# Fitting a helical minibinder to a DUF6924 protein

A phenylalanine on a loop, followed closely by two glutamates, marks the binding site on this target, a DUF6924 domain-containing protein from Paracoccaceae. All structures and binding outcomes here were computed, and none was measured experimentally.

Target sequence: MVLITDVNAMKWQELCEDSLVENEMGFRADLRFVDAQRFIGSDEETLREAFPYPEAMVIFAVDDLTLSQKGRPVLCIDPEGQAVSFRAELNEIWQVDNNLSTGNLFFEELVEECVEDGYLKPLAEF

Starting binder, 64 residues: SRKEELKRVKKLAKIAQETSSIDELLKEVEKFVKKEGLTEEETYVAFVVAEKAFKKIQQLKKNQ

Predicted structure:
Amino acid sequence: MVLITDVNAMKWQELCEDSLVENEMGFRADLRFVDAQRFIGSDEETLREAFPYPEAMVIFAVDDLTLSQKGRPVLCIDPEGQAVSFRAELNEIWQVDNNLSTGNLFFEELVEECVEDGYLKPLAEF
Amino acid sequence: SRKEELKRVKKLAKIAQETSSIDELLKEVEKFVKKEGLTEEETYVAFVVAEKAFKKIQQLKKNQ
């Protein structure tokens, strides 16, 4: 999970800690946290170059929208650039990680089946 | 082609589901690589993908 906007270290650390909280089923995303200054203001192409497939199955980017919106919607980027990016709420990124990491769905399938209007569909509404 | 690449990933995920140890996984992936005649780059991707899938699947089984 990569920070691409300027934010204080305490707020970033709080978001990182919250992302590691397991859900009621005991699941959480397996995340690598990146707060290097060179990624601030980065576009998706820059992030794909830094975190290429297959080392990354998905790039989770934290921007101003993540930090300002209810649910803290994280930008989910396809490392291969085949599918459009989408938003997933911070407490739902484990679902993205699980489906992509297991090979249950590839990124294009996840977008087609589980994303509506640029947002991952709520779990309870499946 | 992209379609063939995605088919390969699905087969690797199936191998990861059907194996019970990392040693078994590596043997089955090696067989798959040889059977398909994968390039050196494709072979690297195959092992990374299969190992990630195996580790995640084992984690999910432990949470059951």
């Amino acid at each position: 999970m990569v920070l691409i906007t300027d934010v204080n270290a305490m707020k970033w650390q709080e978001l990182c800690e919250d992302s590691l909280v397991e859900n009621e089923m005991g699941f959480r995303a397996d995340l690598r946290f990146v707060d290097a200054q060179r990624f601030i203001g980065s576009d998706e192409e820059t992030l794909r170059e830094a975190f290429p497939y297959p080392e990354a199955m998905v790039i989770f980017a934290v921007d101003d929208l993540t930090l300002s919106q209810k649910g803290r919607p994280v930008l989910c980027i396809d490392p291969e650039g085949q599918a459009v990016s989408f938003r997933a709420e911070l407490n739902e990124i484990w679902q993205v990680d699980n489906n992509l990491s297991t090979g249950n769905l590839f990124f294009e399938e996840l977008v087609e089946e589980c994303v509506e209007d640029g947002y991952l569909k709520p779990l309870a509404e499946f | 082609s992209r379609k063939e690449e995605l088919k390969r990933v699905k087969k690797l995920a199936k191998i990861a589901q059907e194996t019970s140890s990392i040693d078994e996984l590596l043997k089955e992936v090696e067989k798959f690589v040889k059977k398909e005649g994968l390039t050196e780059e494709e072979t690297y991707v195959a092992f990374v993908v299969a190992e990630k899938a195996f580790k995640k699947i084992q984690q999910l089984k432990k949470n059951q």

Binder helix 1 lay against that phenylalanine, F106, and its neighbours E108 and E109. Helix 3 ran from target Y53 and P54, past D30 and D97, to F27. Each trial mutated the parent, meaning the best binder so far.

## 1. A53K and K56I

With A53K and K56I, predicted association was strongly disfavored relative to the parent. Binder A53 had sat against target T102, while K56 formed salt bridges with target D30 and D97. The variant could not be placed reliably, so crowding and lost charge pairing are only plausible explanations.

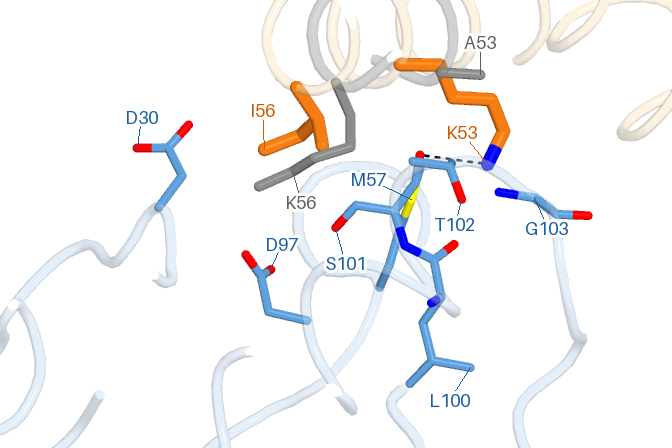
A53K and K56I near target D30, D97 and T102, with old side chains gray, new ones orange and target residues blue. In every panel, a dashed line is a polar contact in that particular model; the text counts only contacts that most of the models share.

## 2. K10Q and A53S

The predicted affinity conferred by K10Q and A53S trailed the parent's. Glutamine still touched target F106 but lost lysine's salt bridge to E109 and hydrogen bond to the N104 backbone. Serine only grazed target S101 and T102, so either mutation could have contributed.

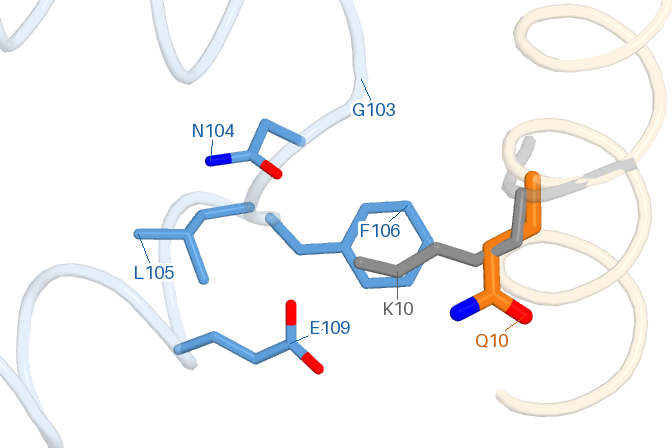
K10Q beside target N104, F106 and E109.

## 3. V9I and K10R

Per the model, V9I and K10R probably enhanced recognition, and both were carried forward. Valine had hardly reached target Y53, whereas the larger isoleucine packed against F106. Arginine kept the contacts with target F106 and E109, though not the N104 hydrogen bond. Fuller burial of the aromatic ring may explain the pair's gain.

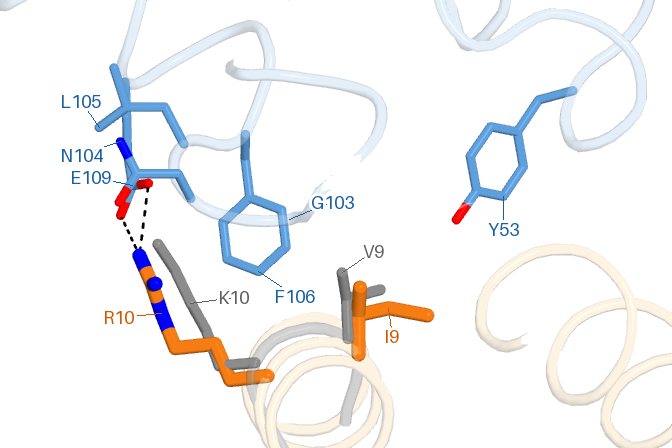
V9I and K10R around target Y53, F106 and E109.

## 4. L26I and L60F

For the binder carrying L26I and L60F, modelled association was disfavored relative to the parent. Position 26, in helix 2, made no lasting target contact with either side chain. Phenylalanine met target F27 as leucine had. Binder K52 lost a hydrogen bond to the target P54 backbone, but the contacts offered no clear cause.

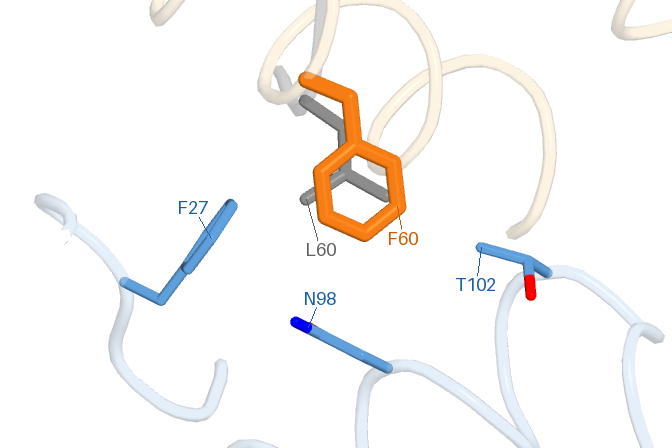
L60F beside target F27.

## 5. R2G and L6T

With R2G and L6T, computed affinity fell far below the parent's. Glycine removed the salt bridges to target E80 and E108, while threonine still touched F106 but offered less hydrocarbon than leucine. Both replacements also form helices less readily, which may have compounded the loss.

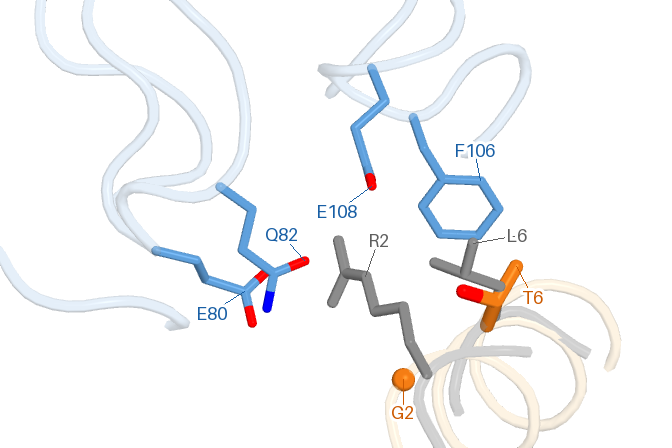
R2G and L6T near target E80, F106 and E108.

## 6. L6Q and F47R

The model indicated that L6Q and F47R probably improved recognition, and both joined the parent. Glutamine preserved the packing against target F106 and added a hydrogen bond to E108, suiting a spot where ring and acid adjoin. Position 47 had no stable target contact before or after, although its contribution was not separated.

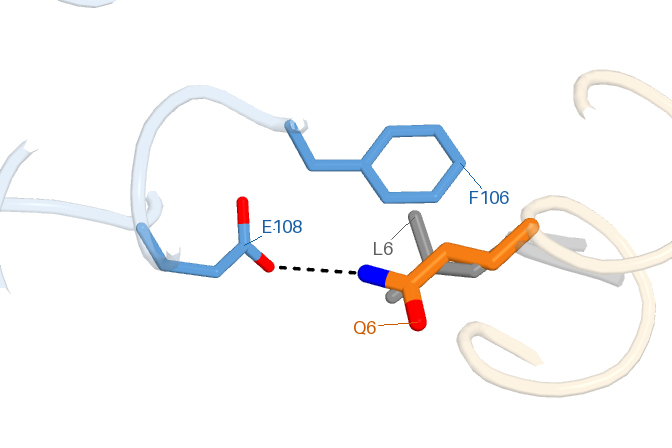
L6Q beside target F106 and E108.

## 7. E5R and K62R

With E5R and K62R, association was predicted to be less favorable than the parent's. Binder R5 replaced a like-charge approach to target E80 with a salt bridge and leaned on Y53, while position 62 stayed off the interface. Binder K52 lost its bond to target P54, so the attractive local change may have carried a cost elsewhere.

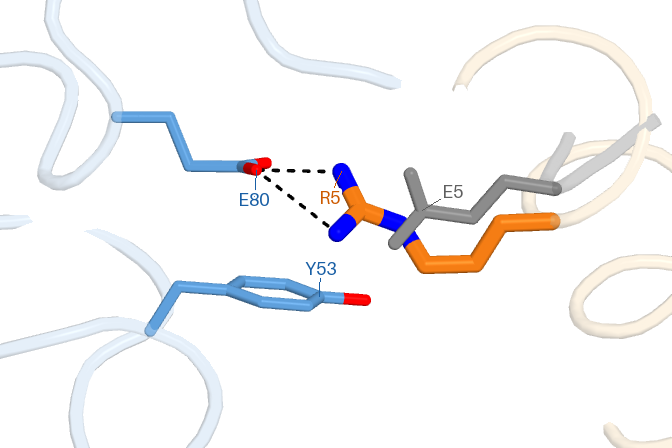
E5R near target Y53 and E80.

## 8. E5R and A13R

The expected affinity with E5R and A13R lagged far behind the parent's. Binder R5 again paired with target E80. Where alanine had only brushed the target's T102–N104 loop, R13 packed against it and formed hydrogen bonds. The bond from binder K52 to target P54 disappeared again, but the contacts did not explain so large a drop.

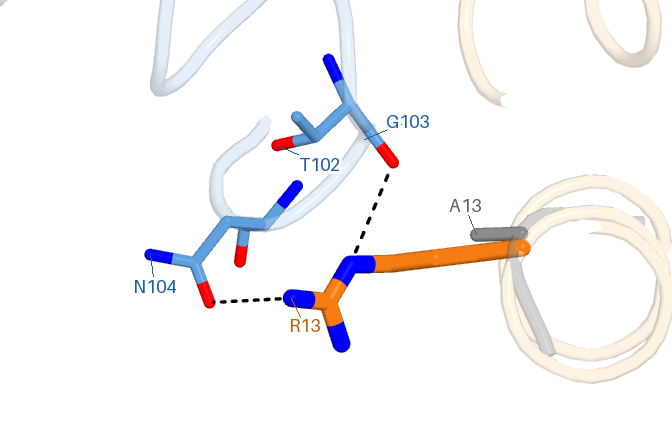
A13R against target T102, G103 and N104.

## 9. A13R and E18Q

In the model, A13R and E18Q probably impaired recognition. Binder R13 made the same loop contacts, position 18 remained away from the target, and binder N63 lost its packing against target G26. Bulk at position 13 may have subtly disturbed the fit in this pose.

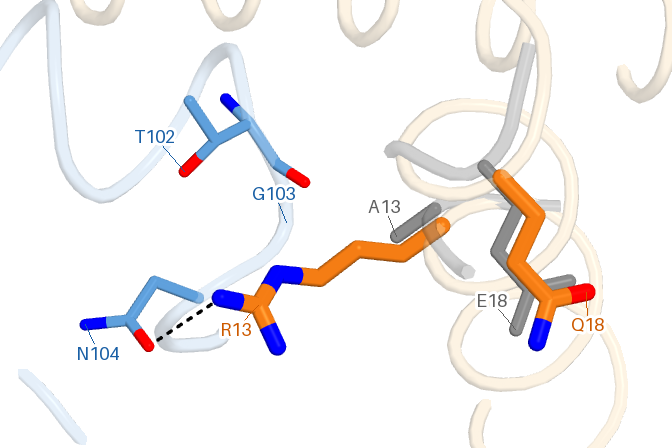
A13R and E18Q, shown with target T102, G103 and N104.

## 10. E5R and K56Q

For the binder carrying E5R and K56Q, computed association was heavily disfavored relative to the parent. Neutral glutamine hydrogen-bonded to target D97 but could not reproduce lysine's two salt bridges or its bonds to R28 and N98. New bridges from binder R5 to target E80 and binder K55 to target D30 apparently failed to compensate.

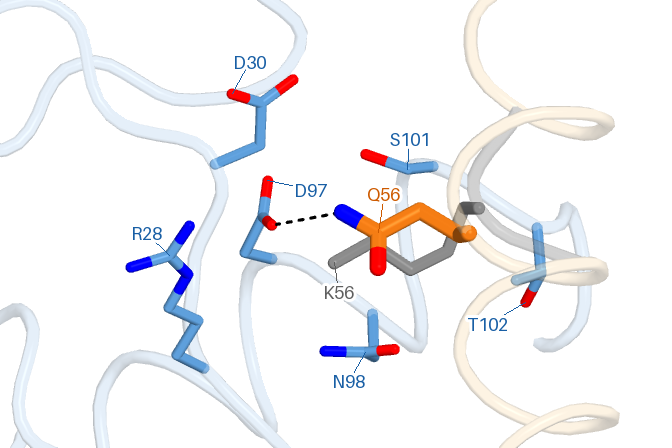
K56Q among target D30, D97 and N98.

## 11. A13R and K56Q

The predicted affinity conferred by A13R and K56Q roughly equalled that of the parent, which was retained. The binder shifted: Q56 left the aspartates for target F27, T102 and F126, R13 bonded to target T102 and N104, and R2 gained a bridge to target D78. Both mutations had appeared in losing pairs, so the new pose may have offset their costs.

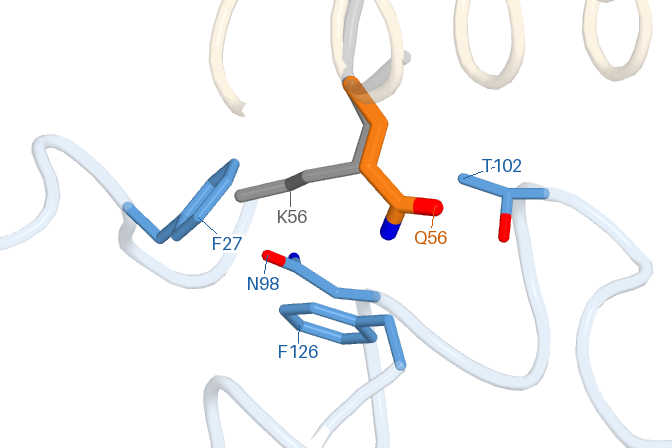
K56Q near target F27, T102 and F126, with the old binder overlaid on the new pose.

## 12. R2K and R10E

According to the model, R2K and R10E probably impaired recognition severely, and no dependable pose emerged. The arginines had paired with target E80, E108 and E109. Lysine conserved the charge, whereas glutamate would have faced target E109 with its own negative charge, making repulsion a likely but unproven cause.

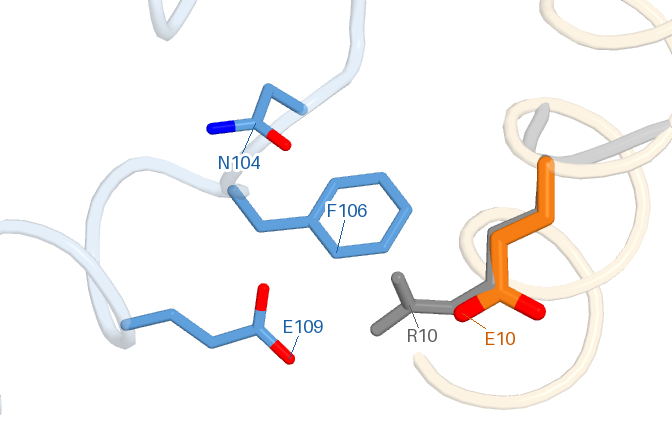
R10E near target F106 and E109, with the variant overlaid on the parent's pose.

## 13. R10K and K56Y

With R10K and K56Y, modelled association was far less favorable than the parent's. Binder K10 regained the target N104 backbone bond but lacked the E109 bridge. Tyrosine packed into the site around target D30 and hydrogen-bonded to D97, suggesting that filling this space was no substitute for a positive charge.

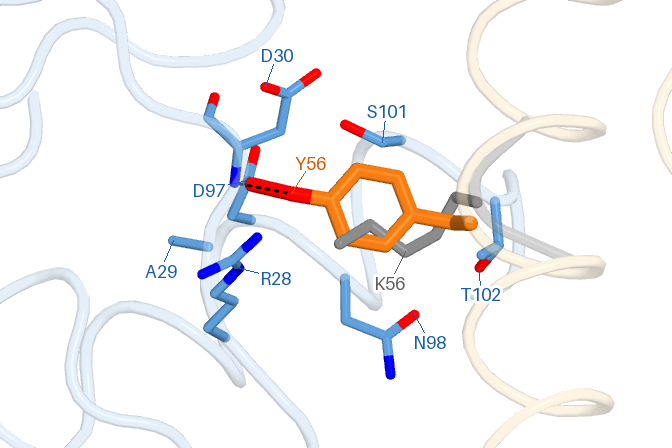
K56Y among target D30, D97, N98 and T102.

## 14. E5R and Q6E

The computed affinity with E5R and Q6E fell short of the parent's. Binder R5 bridged to target E80 once more. Glutamate stayed against target F106 but turned the E108 hydrogen bond into a close approach of like charges, which was probably unfavorable.

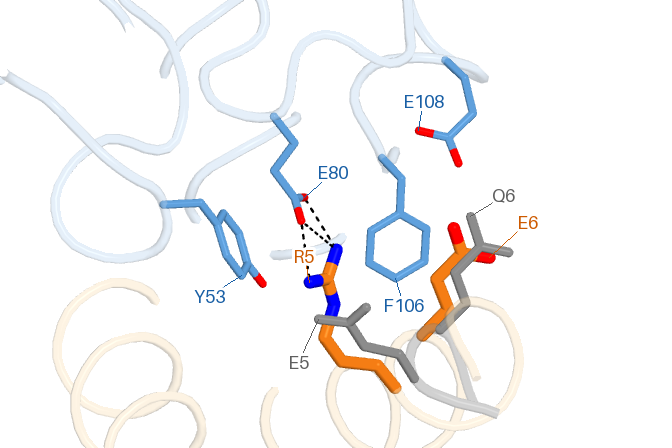
E5R and Q6E near target Y53, E80, F106 and E108.

## 15. V49Y and L60Y

Per the model, V49Y and L60Y probably weakened recognition greatly. Valine had skimmed target Y53 and P54, whereas binder Y49 reached target M57 and the G103 backbone. Binder Y60 still met target F27. Binder K52 lost its bond to target P54 and binder A53 its packing on T102, so the larger rings may have unseated helix 3.

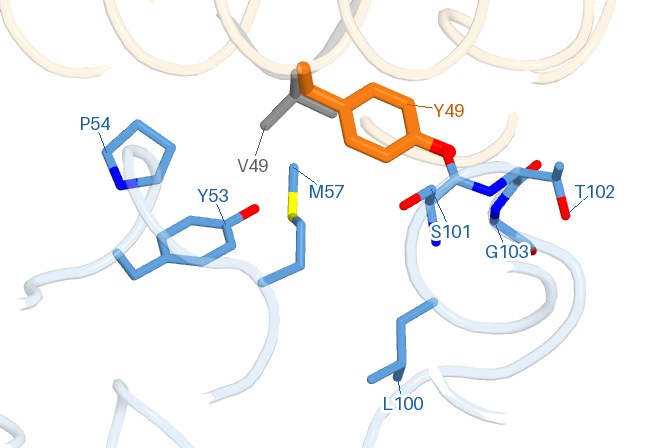
V49Y near target P54, M57 and G103.

## 16. Y44F and V45L

For the binder carrying Y44F and V45L, predicted association was sharply disfavored relative to the parent. Without its hydroxyl, residue 44 lost both the hydrogen bond to target E55 and its packing against P54. Leucine kept valine's contacts with target Y53 and P54. The hydroxyl may have anchored the ring, although leucine's extra bulk could also have mattered.

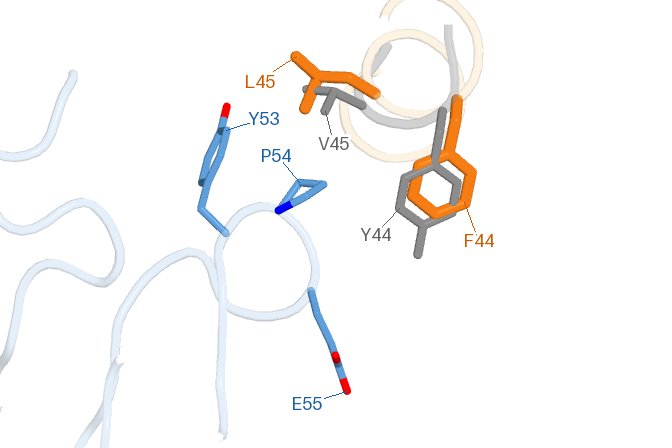
Y44F and V45L beside target Y53, P54 and E55.

## What the target wants from a binder

The best design came from trial 6 and carried L6Q, V9I, K10R and F47R. Its predicted binding was far better than the starting binder's.

Final sequence: SRKEEQKRIRKLAKIAQETSSIDELLKEVEKFVKKEGLTEEETYVARVVAEKAFKKIQQLKKNQ

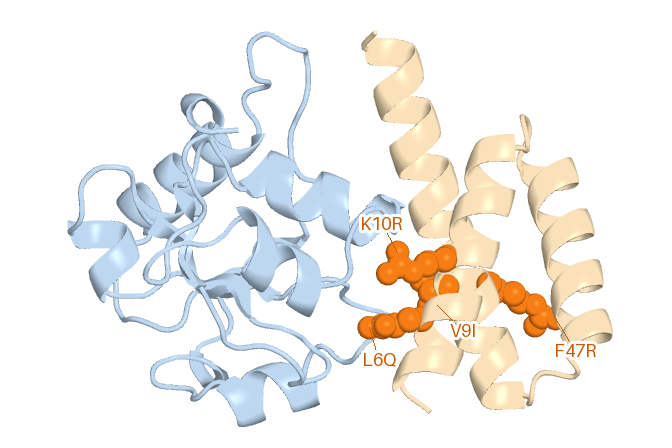
The final complex, with the target pale blue, the binder pale orange and mutated side chains as orange spheres.

On binder helix 1, the predictions favor surrounding target F106 while satisfying the nearby acids: isoleucine at 9 for packing, glutamine at 6 for packing and hydrogen bonding, and arginines at 2 and 10 for salt bridges.

On helix 3, they favor Y44 bonding to target E55, compact valines at 45 and 48 against target P54, and K52 reaching that loop's backbone. Further along, they favor small A53 against target T102, positive K56 between target D30 and D97, and leucine at 60 against target F27.

Because mutations came in pairs, individual preferences remain inferences. The predictions generally argue against acids at binder positions 6 and 10, aromatic rings at 49 and 60, and a neutral residue at 56 in the original pose. Arginine at 5 or 13 added contacts yet never appeared in an improved design.